An aspartate on the face of a helix, flanked by small alanines and lying beside a strand, marks this site on a SnoaL-like domain-containing protein. The binder is a nanobody. Every effect on binding described here is estimated from modeled structures, and none has been tested experimentally.

Target: MTDPVEVVDAYFAGVTAADPQAVADLFAADAVLQNAAGTLTGADAIRRMYENGLAPGAMKPNPKLLVVDGENVAVEIDLIANGSAVALADFFTIRNGKIERLAIYSLTPTDGRLFDKVGVDPDAA

Starting nanobody: EVQLVESGGGVVQPGGSLRLSCAASGFTLSDYSMYWYRQAAGIERELIAYIGRSGHTIYVDSVKGRFTISRDNSENTMYLQMNSLRAEDTGLYYCARGLFDSSGGVYNLNPPLHWGQGTLVTVSS

Structure prediction before any mutation:
């Protein structure tokens, strides 16, 4: 699978299916995920973030406008994350059928979390 | 005119098998990612299986190992093989057409996916 659009399509299918391994398999070994909370490097760290955030029914992405230019795919998304509505834009850079970079931008004012912080559960006692 | 027609539903006993078909017309099925959804009474449609244009598949956890999505390009038809059926598999099953790949472009995913009419599966003892 080398088509950037198919990689993005599979990403959202994996998030909807709550399958963290299917999502992580789409990332390059040294991939970077960025959001307002910070930067995460490496497919294993990314897998652990999705393992913490993807429970059945927890994430309901509704991708809307999708723009493709070569290796780059930008997607507007209405997301229901654990019952809360979030408006996002995802910018993917995809090389050789793998996500090299995912940058997540929020139109909805938030504290910068799409998922809980990697390596730290803010609700841990 | 794009059309999707589901068939193959019926009444089966727990532990039984069914094979659903999604016959496509008005487009080449293999140019698109395709989905199976199901809807139990009083519940929103839920994704159960995905197949990408390259043949990459994703399943929700509740059907993994029991259901297999496939397609036959010569028949322009997608299938869902359902084994080891359970009472909770009862519902109306829909196929849906996903994205069409083109290099460089803008896609609007917010209009409803192209859906069939659904085929009813009843699992009863």
């Amino acid at each position: 699978m080398t088509d950037p659009v198919e990689v993005v399509d599979a990403y959202f299918a994996g998030v909807t299916a709550a399958d963290p391994q299917a999502v992580a398999d789409l990332f390059a070994a040294d991939a970077v995920l960025q959001n307002a909370a910070g930067t995460l490097t490496g497919a294993d760290a990314i897998r652990r973030m999705y393992e913490n955030g993807l429970a059945p029914g927890a994430m309901k992405p509704n991708p809307k406008l999708l723009v493709v230019d070569g290796e780059n795919v930008a997607v507007e998304i209405d997301l229901i994350a654990n019952g809360s509505a979030v408006a996002l834009a995802d910018f993917f850079t995809i090389r050789n059928g793998k996500i090299e970079r995912l940058a997540i931008y929020s139109l909805t004012p938030t504290d910068g979390r799409l998922f809980d912080k990697v390596g730290v559960d803010p609700d841990a006692a | 005119e794009v059309q999707l027609v589901e068939s193959g539903g019926g009444v089966v006993q727990p532990g039984g098998s069914l094979r659903l078909s999604c016959a496509a017309s008005g487009f080449t099925l293999s140019d698109y990612s395709m989905y199976w959804y199901r809807q139990a009474a009083g519940i929103e449609r839920e994704l159960i299986a995905y197949i990408g244009r390259s043949g990459h598949t994703i399943y929700v956890d509740s059907v993994k190992g029991r259901f297999t999505i496939s397609r036959d390009n010569s028949e322009n038809t997608m299938y869902l093989q359902m084994n080891s059926l359970r009472a909770e598999d009862t519902g109306l099953y829909y196929c849906a057409r996903g994205l069409f790949d083109s290099s460089g472009g803008v896609y609007n995913l917010n209009p409803p996916l192209h859906w069939g009419q659904g085929t009813l599966v009843t699992v009863s003892s």

Numbering runs sequentially along each chain and follows no antibody scheme. In the starting model, the binder's Ser33, Tyr35 and Tyr50 hydrogen-bond to that aspartate, Asp9. CDR2 covers the target from Met1 to Gly14, while CDR3 pairs its backbone with target Lys64, Leu66 and Val68. All changes are in the binder. Each mutant is made from and compared with the reference, the best design so far, which at first is the starting nanobody.

G52I+I58T+G105K is predicted to weaken binding greatly. In the reference, CDR2's Gly52 grazes target Glu6, Ile58 rests on target Ala10, Ala13 and Gly14, and CDR3's Gly105 shares a backbone hydrogen bond with target Val68. The mutant cannot be placed reliably, so its contacts are unknown. Isoleucine may crowd the helix, and threonine would offer the alanines less nonpolar surface.

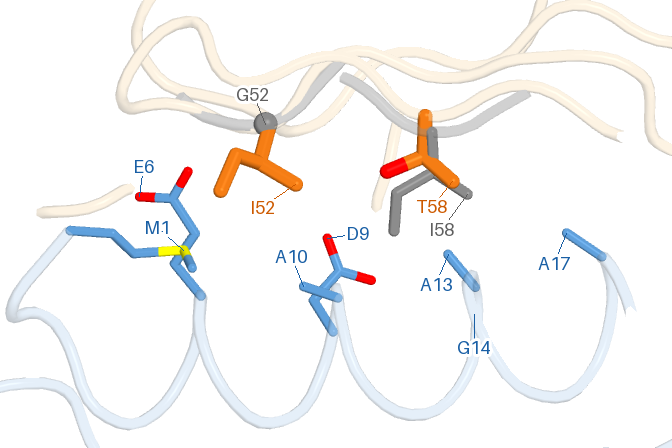
I58T and G52I laid onto the reference pose near target Glu6, Ala10, Ala13 and Gly14, with old side chains gray, new ones orange and target residues blue. The close-ups each come from a single predicted structure, whose polar contacts are dashed; only those that persist from model to model count as bonds in the text.

For S54A+D101K+G105V, the prediction is much weaker binding, with no dependable pose. Alanine lacks the hydroxyl that CDR2's Ser54 offers target Glu6, and valine could restrict the CDR3 backbone at 105. Replacing Asp101 removes a negative charge close to target Asp3, which looks helpful in principle, but any benefit is hidden in this combination.

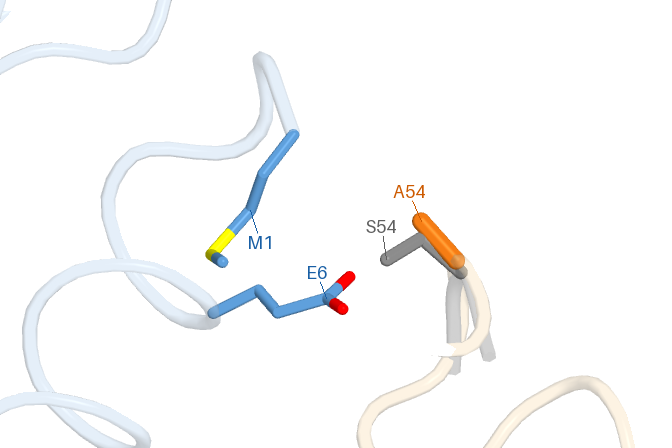
S54A beside target Met1 and Glu6.

Y50R+H56Y+Y107R sharply weakens predicted binding. It replaces three rings that lie against the target: Tyr50 on Asp9, Ala10 and Ala13, His56 on Met1, and Tyr107 on Leu66 and Val68. Arginine might pair with an aspartate, but is probably a poor cover for these largely nonpolar patches. The modeled complex is too uncertain to confirm this.

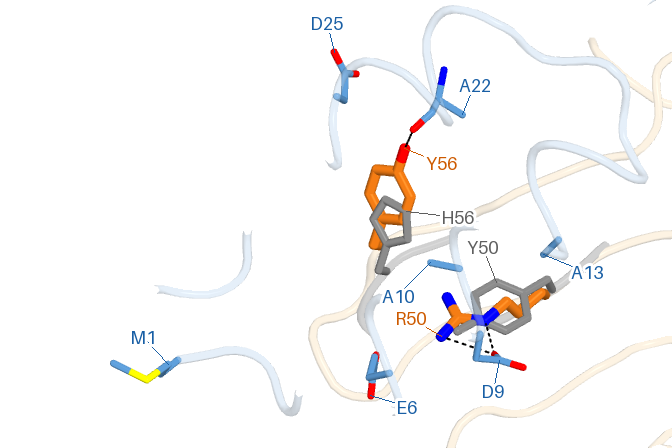
Y50R and H56Y with target Met1, Glu6, Asp9, Ala10 and Ala13.

Binding is expected to be far weaker with S33H+V106L. In the reference, CDR1's small Ser33 hydrogen-bonds to target Asp9, and CDR3's Val106 sits against target Leu65 and Val67. Both replacements are larger and may not fit, although no credible pose emerges to show whether either is obstructed.

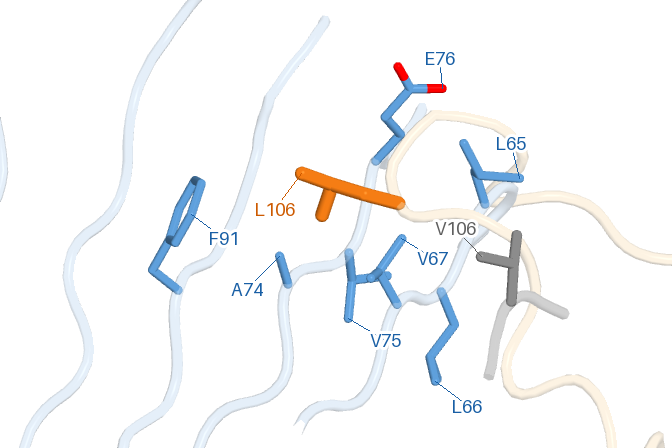
V106L laid onto the reference pose, near target Leu65, Leu66 and Val67.

G52H+D101N is predicted to weaken binding severely, and the nanobody's placement becomes uncertain. Asparagine is a conservative way to remove the repulsion between binder Asp101 and target Asp3. Histidine puts a ring where Gly52 has no side chain, next to target Glu6, so crowding there seems the likelier cause.

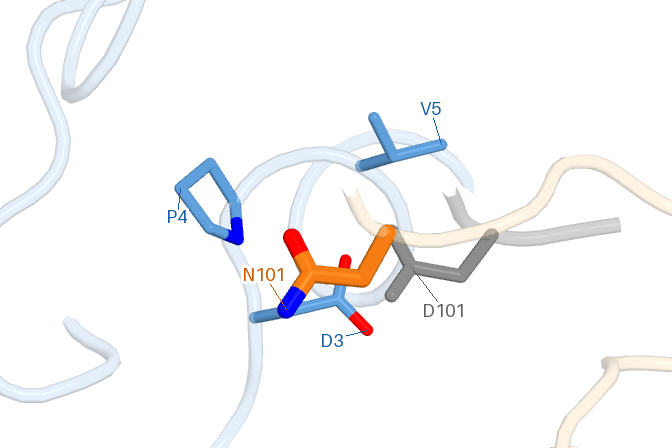
D101N near target Asp3, Pro4 and Val5.

R53Y+V106M+L109W leaves predicted binding about the same, and the reference stays. In CDR2, Tyr53 trades arginine's salt bridge to target Asp3 for a hydrogen bond and lies against Asp3 and Glu6. Met106 keeps valine's partners. Trp109 retains leucine's contacts with target Pro63 and Lys64 and also reaches Val8, Asp9, Phe12, Leu66 and Val75, while binder Ser54 loses touch with target Met1. There appears to be room for a large ring at 109, but the added contacts bring no net gain here.

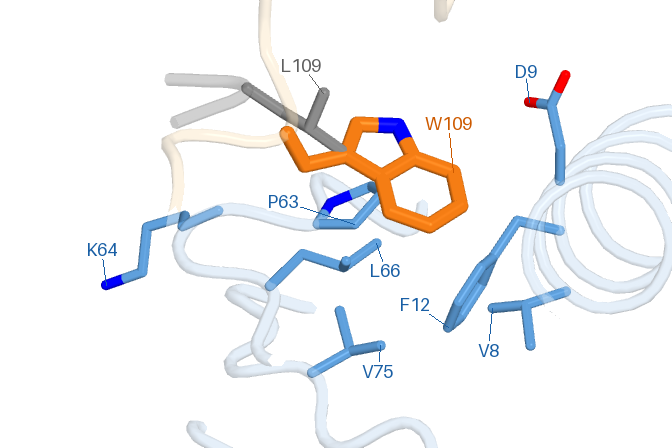
L109W among target Val8, Asp9, Phe12, Pro63, Lys64, Leu66 and Val75.

With Y50F+G52M, computed binding weakens greatly. Phenylalanine lacks the hydroxyl through which Tyr50 bonds to target Asp9, and methionine adds bulk near target Glu6. No reliable complex results, as with isoleucine and histidine at 52. That pattern suggests a need for glycine, though the position is never changed alone.

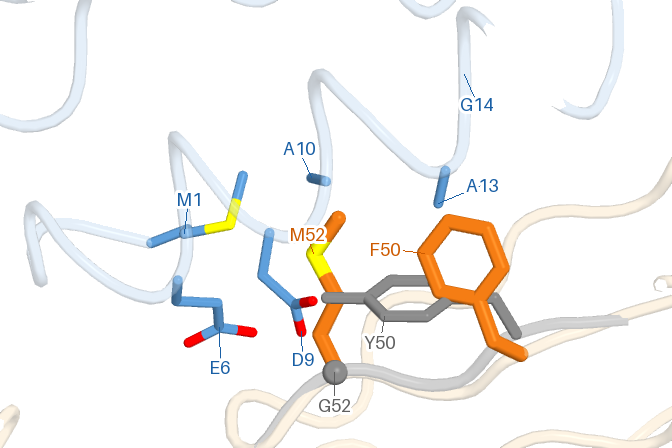
Y50F and G52M laid onto the reference pose, with target Glu6, Asp9, Ala10 and Ala13.

Y50W+I58V is predicted to weaken binding. Both CDR2 residues cover target Ala10 and Ala13 in the reference. Tryptophan stays aromatic but is larger and lacks tyrosine's hydroxyl, while valine is one carbon smaller than isoleucine. The mutant's pose is unresolved, so a poorer fit to this flat patch is only an inference.

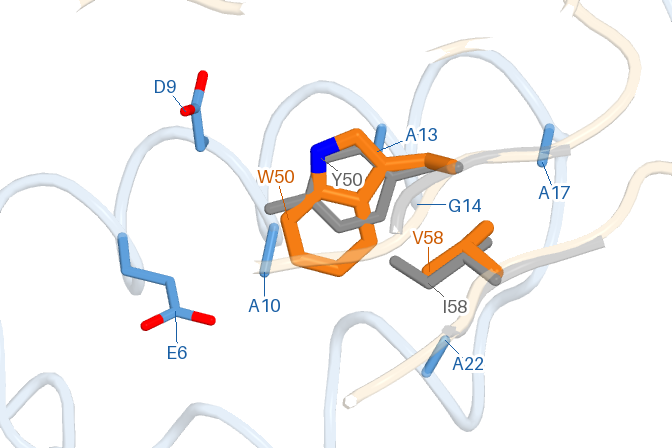
Y50W and I58V with target Asp9, Ala10, Ala13 and Gly14.

F100I+G104E is predicted to strengthen binding and becomes the reference. Both changes lie in CDR3. Phe100 has no lasting contact, whereas Ile100 brushes target Val5. Gly104 only skims target Val68, while Glu104 lies against Asp69 and hydrogen-bonds to the backbone of Gly70, at the price of bringing two negative charges together. The gain could come from that bond, from a better fit of isoleucine, or from both.

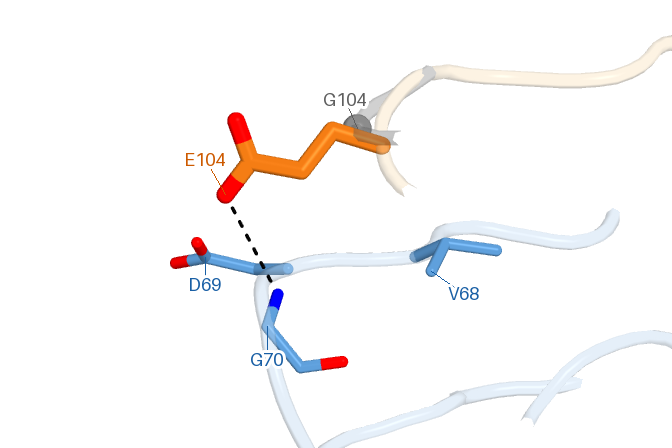
G104E beside target Val68, Asp69 and Gly70.

S103R+E104G+G105R strengthens predicted binding greatly and is carried forward as the reference. Restoring Gly104 removes the like-charge pairing with target Asp69. Neither arginine holds a steady contact, and position 105 loses its backbone bond to target Val68. Contacts shift along CDR3: Ile100 gains target Asp9, Val106 exchanges target Val67 for Lys64, and Tyr107 lets go of target Leu66. These contacts alone do not explain so large a gain. A more positive loop may suit this acidic target.

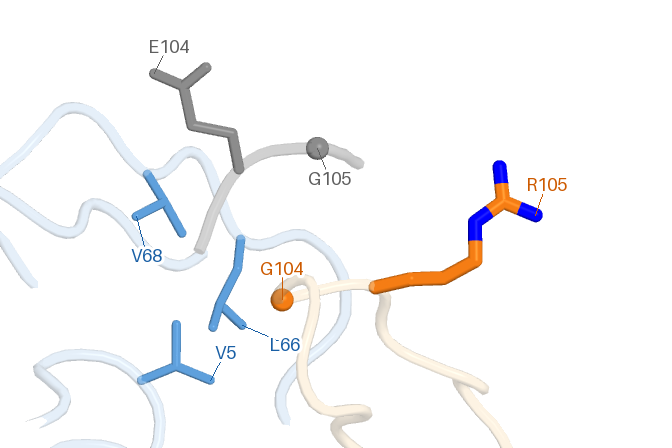
E104G and G105R near target Val5, Leu66 and Val68, with the old binder laid onto the new pose.

R53H+S54Y is expected to weaken binding. His53 touches target Asp9 but gives up arginine's salt bridge to Asp3 and its contacts with Glu6. Tyr54 keeps a backbone bond to target Glu6 and leans on it, yet loses serine's side-chain bond and the contact with target Met1. Binder Ile100 also leaves target Asp9. Thinner polar pairing with the acidic start of the helix plausibly accounts for the loss.

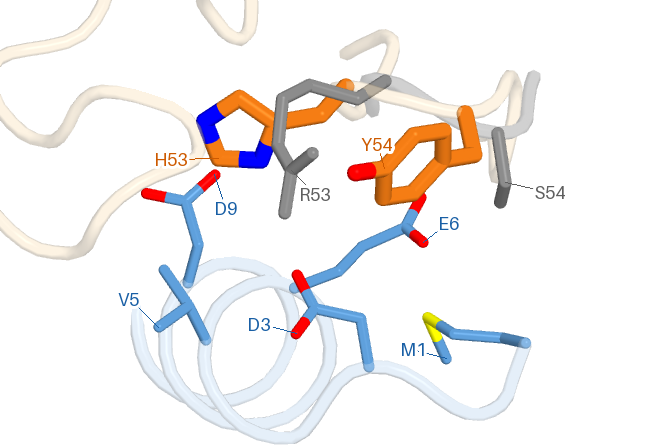
S54Y and R53H with target Met1, Asp3, Glu6 and Asp9.

G55R+G104M makes little difference to predicted binding and is not kept. In CDR2, Gly55 grazes target Glu6, whereas Arg55 finds no stable partner. Met104, like glycine, only skims target Val68. Elsewhere, binder Tyr35 and Leu99 take over from Tyr50 and Ile100 in bonding to and covering target Asp9, exchanges that may cancel out. Extra positive charge does not appear to help automatically.

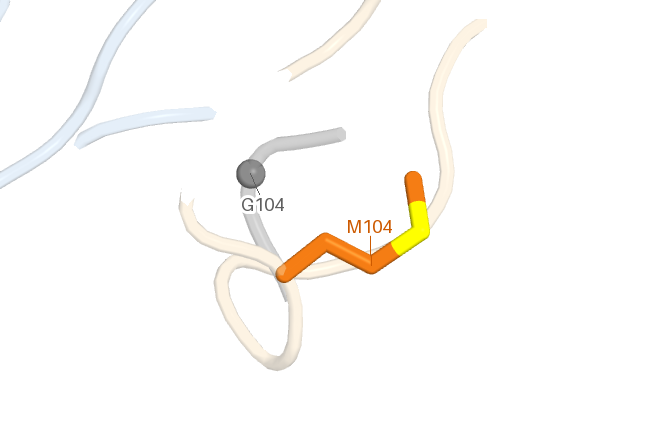
G104M with the old binder laid onto the new pose and no target residue close enough to draw.

Y35V+Y50M+I100R brings a large drop in predicted binding, and no trustworthy pose. All three positions surround target Asp9 in the reference: Tyr35 lightly touches it, Tyr50 bonds to it, and Ile100 lies against it and target Leu66. Removing two rings and their hydroxyls while placing a charge beside the leucine may dismantle the center of the interface.

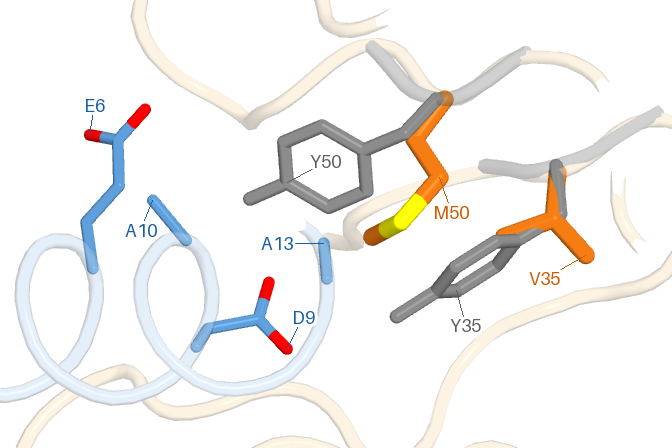
Y50M and Y35V laid onto the reference pose, with target Glu6, Asp9, Ala10 and Ala13.

Modeled binding strengthens with L29F+N110D, which becomes the reference. Neither leucine nor phenylalanine at CDR1 position 29 contacts the target consistently. In CDR3, Asn110 rests on target Asn62, and Asp110 gives up that contact. The contacts do not explain the gain, though an indirect effect on loop shape is possible.

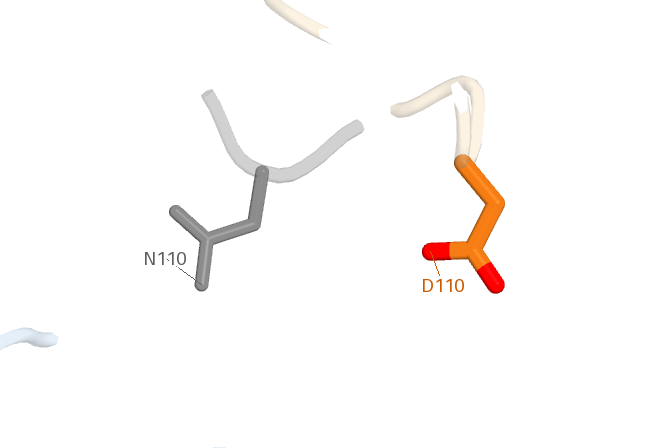
N110D with the old binder laid onto the new pose and no target residue near enough to show.

Y35N+I100L is predicted to weaken binding. Tyr35 now rests on target Ala13, while the shorter Asn35 has no steady partner. Leu100 keeps isoleucine's contacts with target Asp9 and Leu66 but misses Pro63, and binder Val106 comes away from target Leu65 and Leu66. Looser packing on both helix and strand is a likely cause, with each change's share unknown.

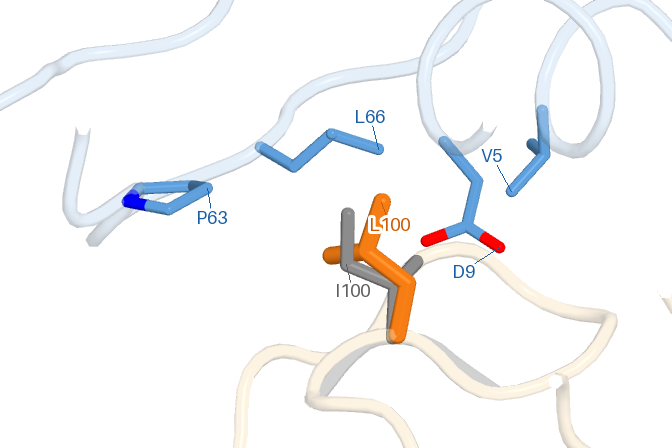
I100L among target Val5, Asp9, Pro63 and Leu66.

The best design overall carries L29F+F100I+S103R+G105R+N110D. It has a confidently modeled interface and is predicted to bind far more strongly than the starting nanobody.

Final nanobody: EVQLVESGGGVVQPGGSLRLSCAASGFTFSDYSMYWYRQAAGIERELIAYIGRSGHTIYVDSVKGRFTISRDNSENTMYLQMNSLRAEDTGLYYCARGLIDSRGRVYNLDPPLHWGQGTLVTVSS

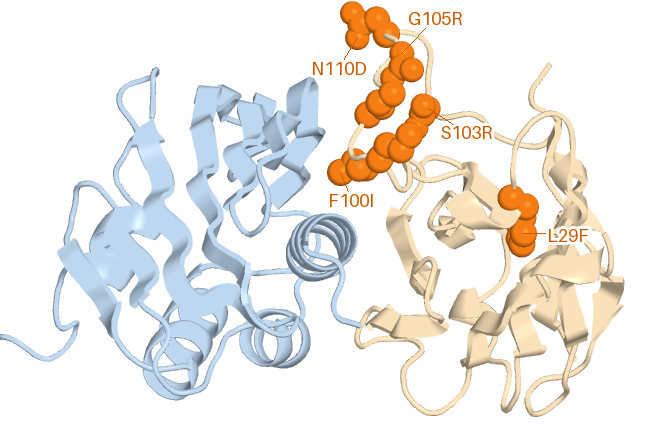
The whole final complex, with the target pale blue, the binder pale orange and side chains that differ from the start as orange spheres.

The predictions favor a binder that meets target Asp9 with hydroxyls, from a small Ser33 and an aromatic Tyr50, and covers the helix around Ala10 and Ala13 with Tyr35, Tyr50 and nonpolar Ile58. Target Asp3 and Glu6 suit a positive Arg53 and a small hydrogen-bonding Ser54. In the framework, Leu47 and Val60 cover target Ala17, while binder Glu44 and Lys64 form salt bridges with target Lys60 and Asp19, though none of these is varied.

Along the target strand from Pro63 to Leu66, the models favor branched nonpolar side chains at binder positions 99, 100 and 106, with Asn108 adding hydrogen bonds. The preferred CDR3 also carries Arg103, Gly104 and Arg105, supported only as a set, as are Phe29 and Asp110. The changes to avoid appear to be bulk at 52, replacement of Tyr50, smaller side chains at 35 and 58, and loss of polar pairing at 53 and 54 together. Each caution rests on mutants with several changes, so none is established for a single position.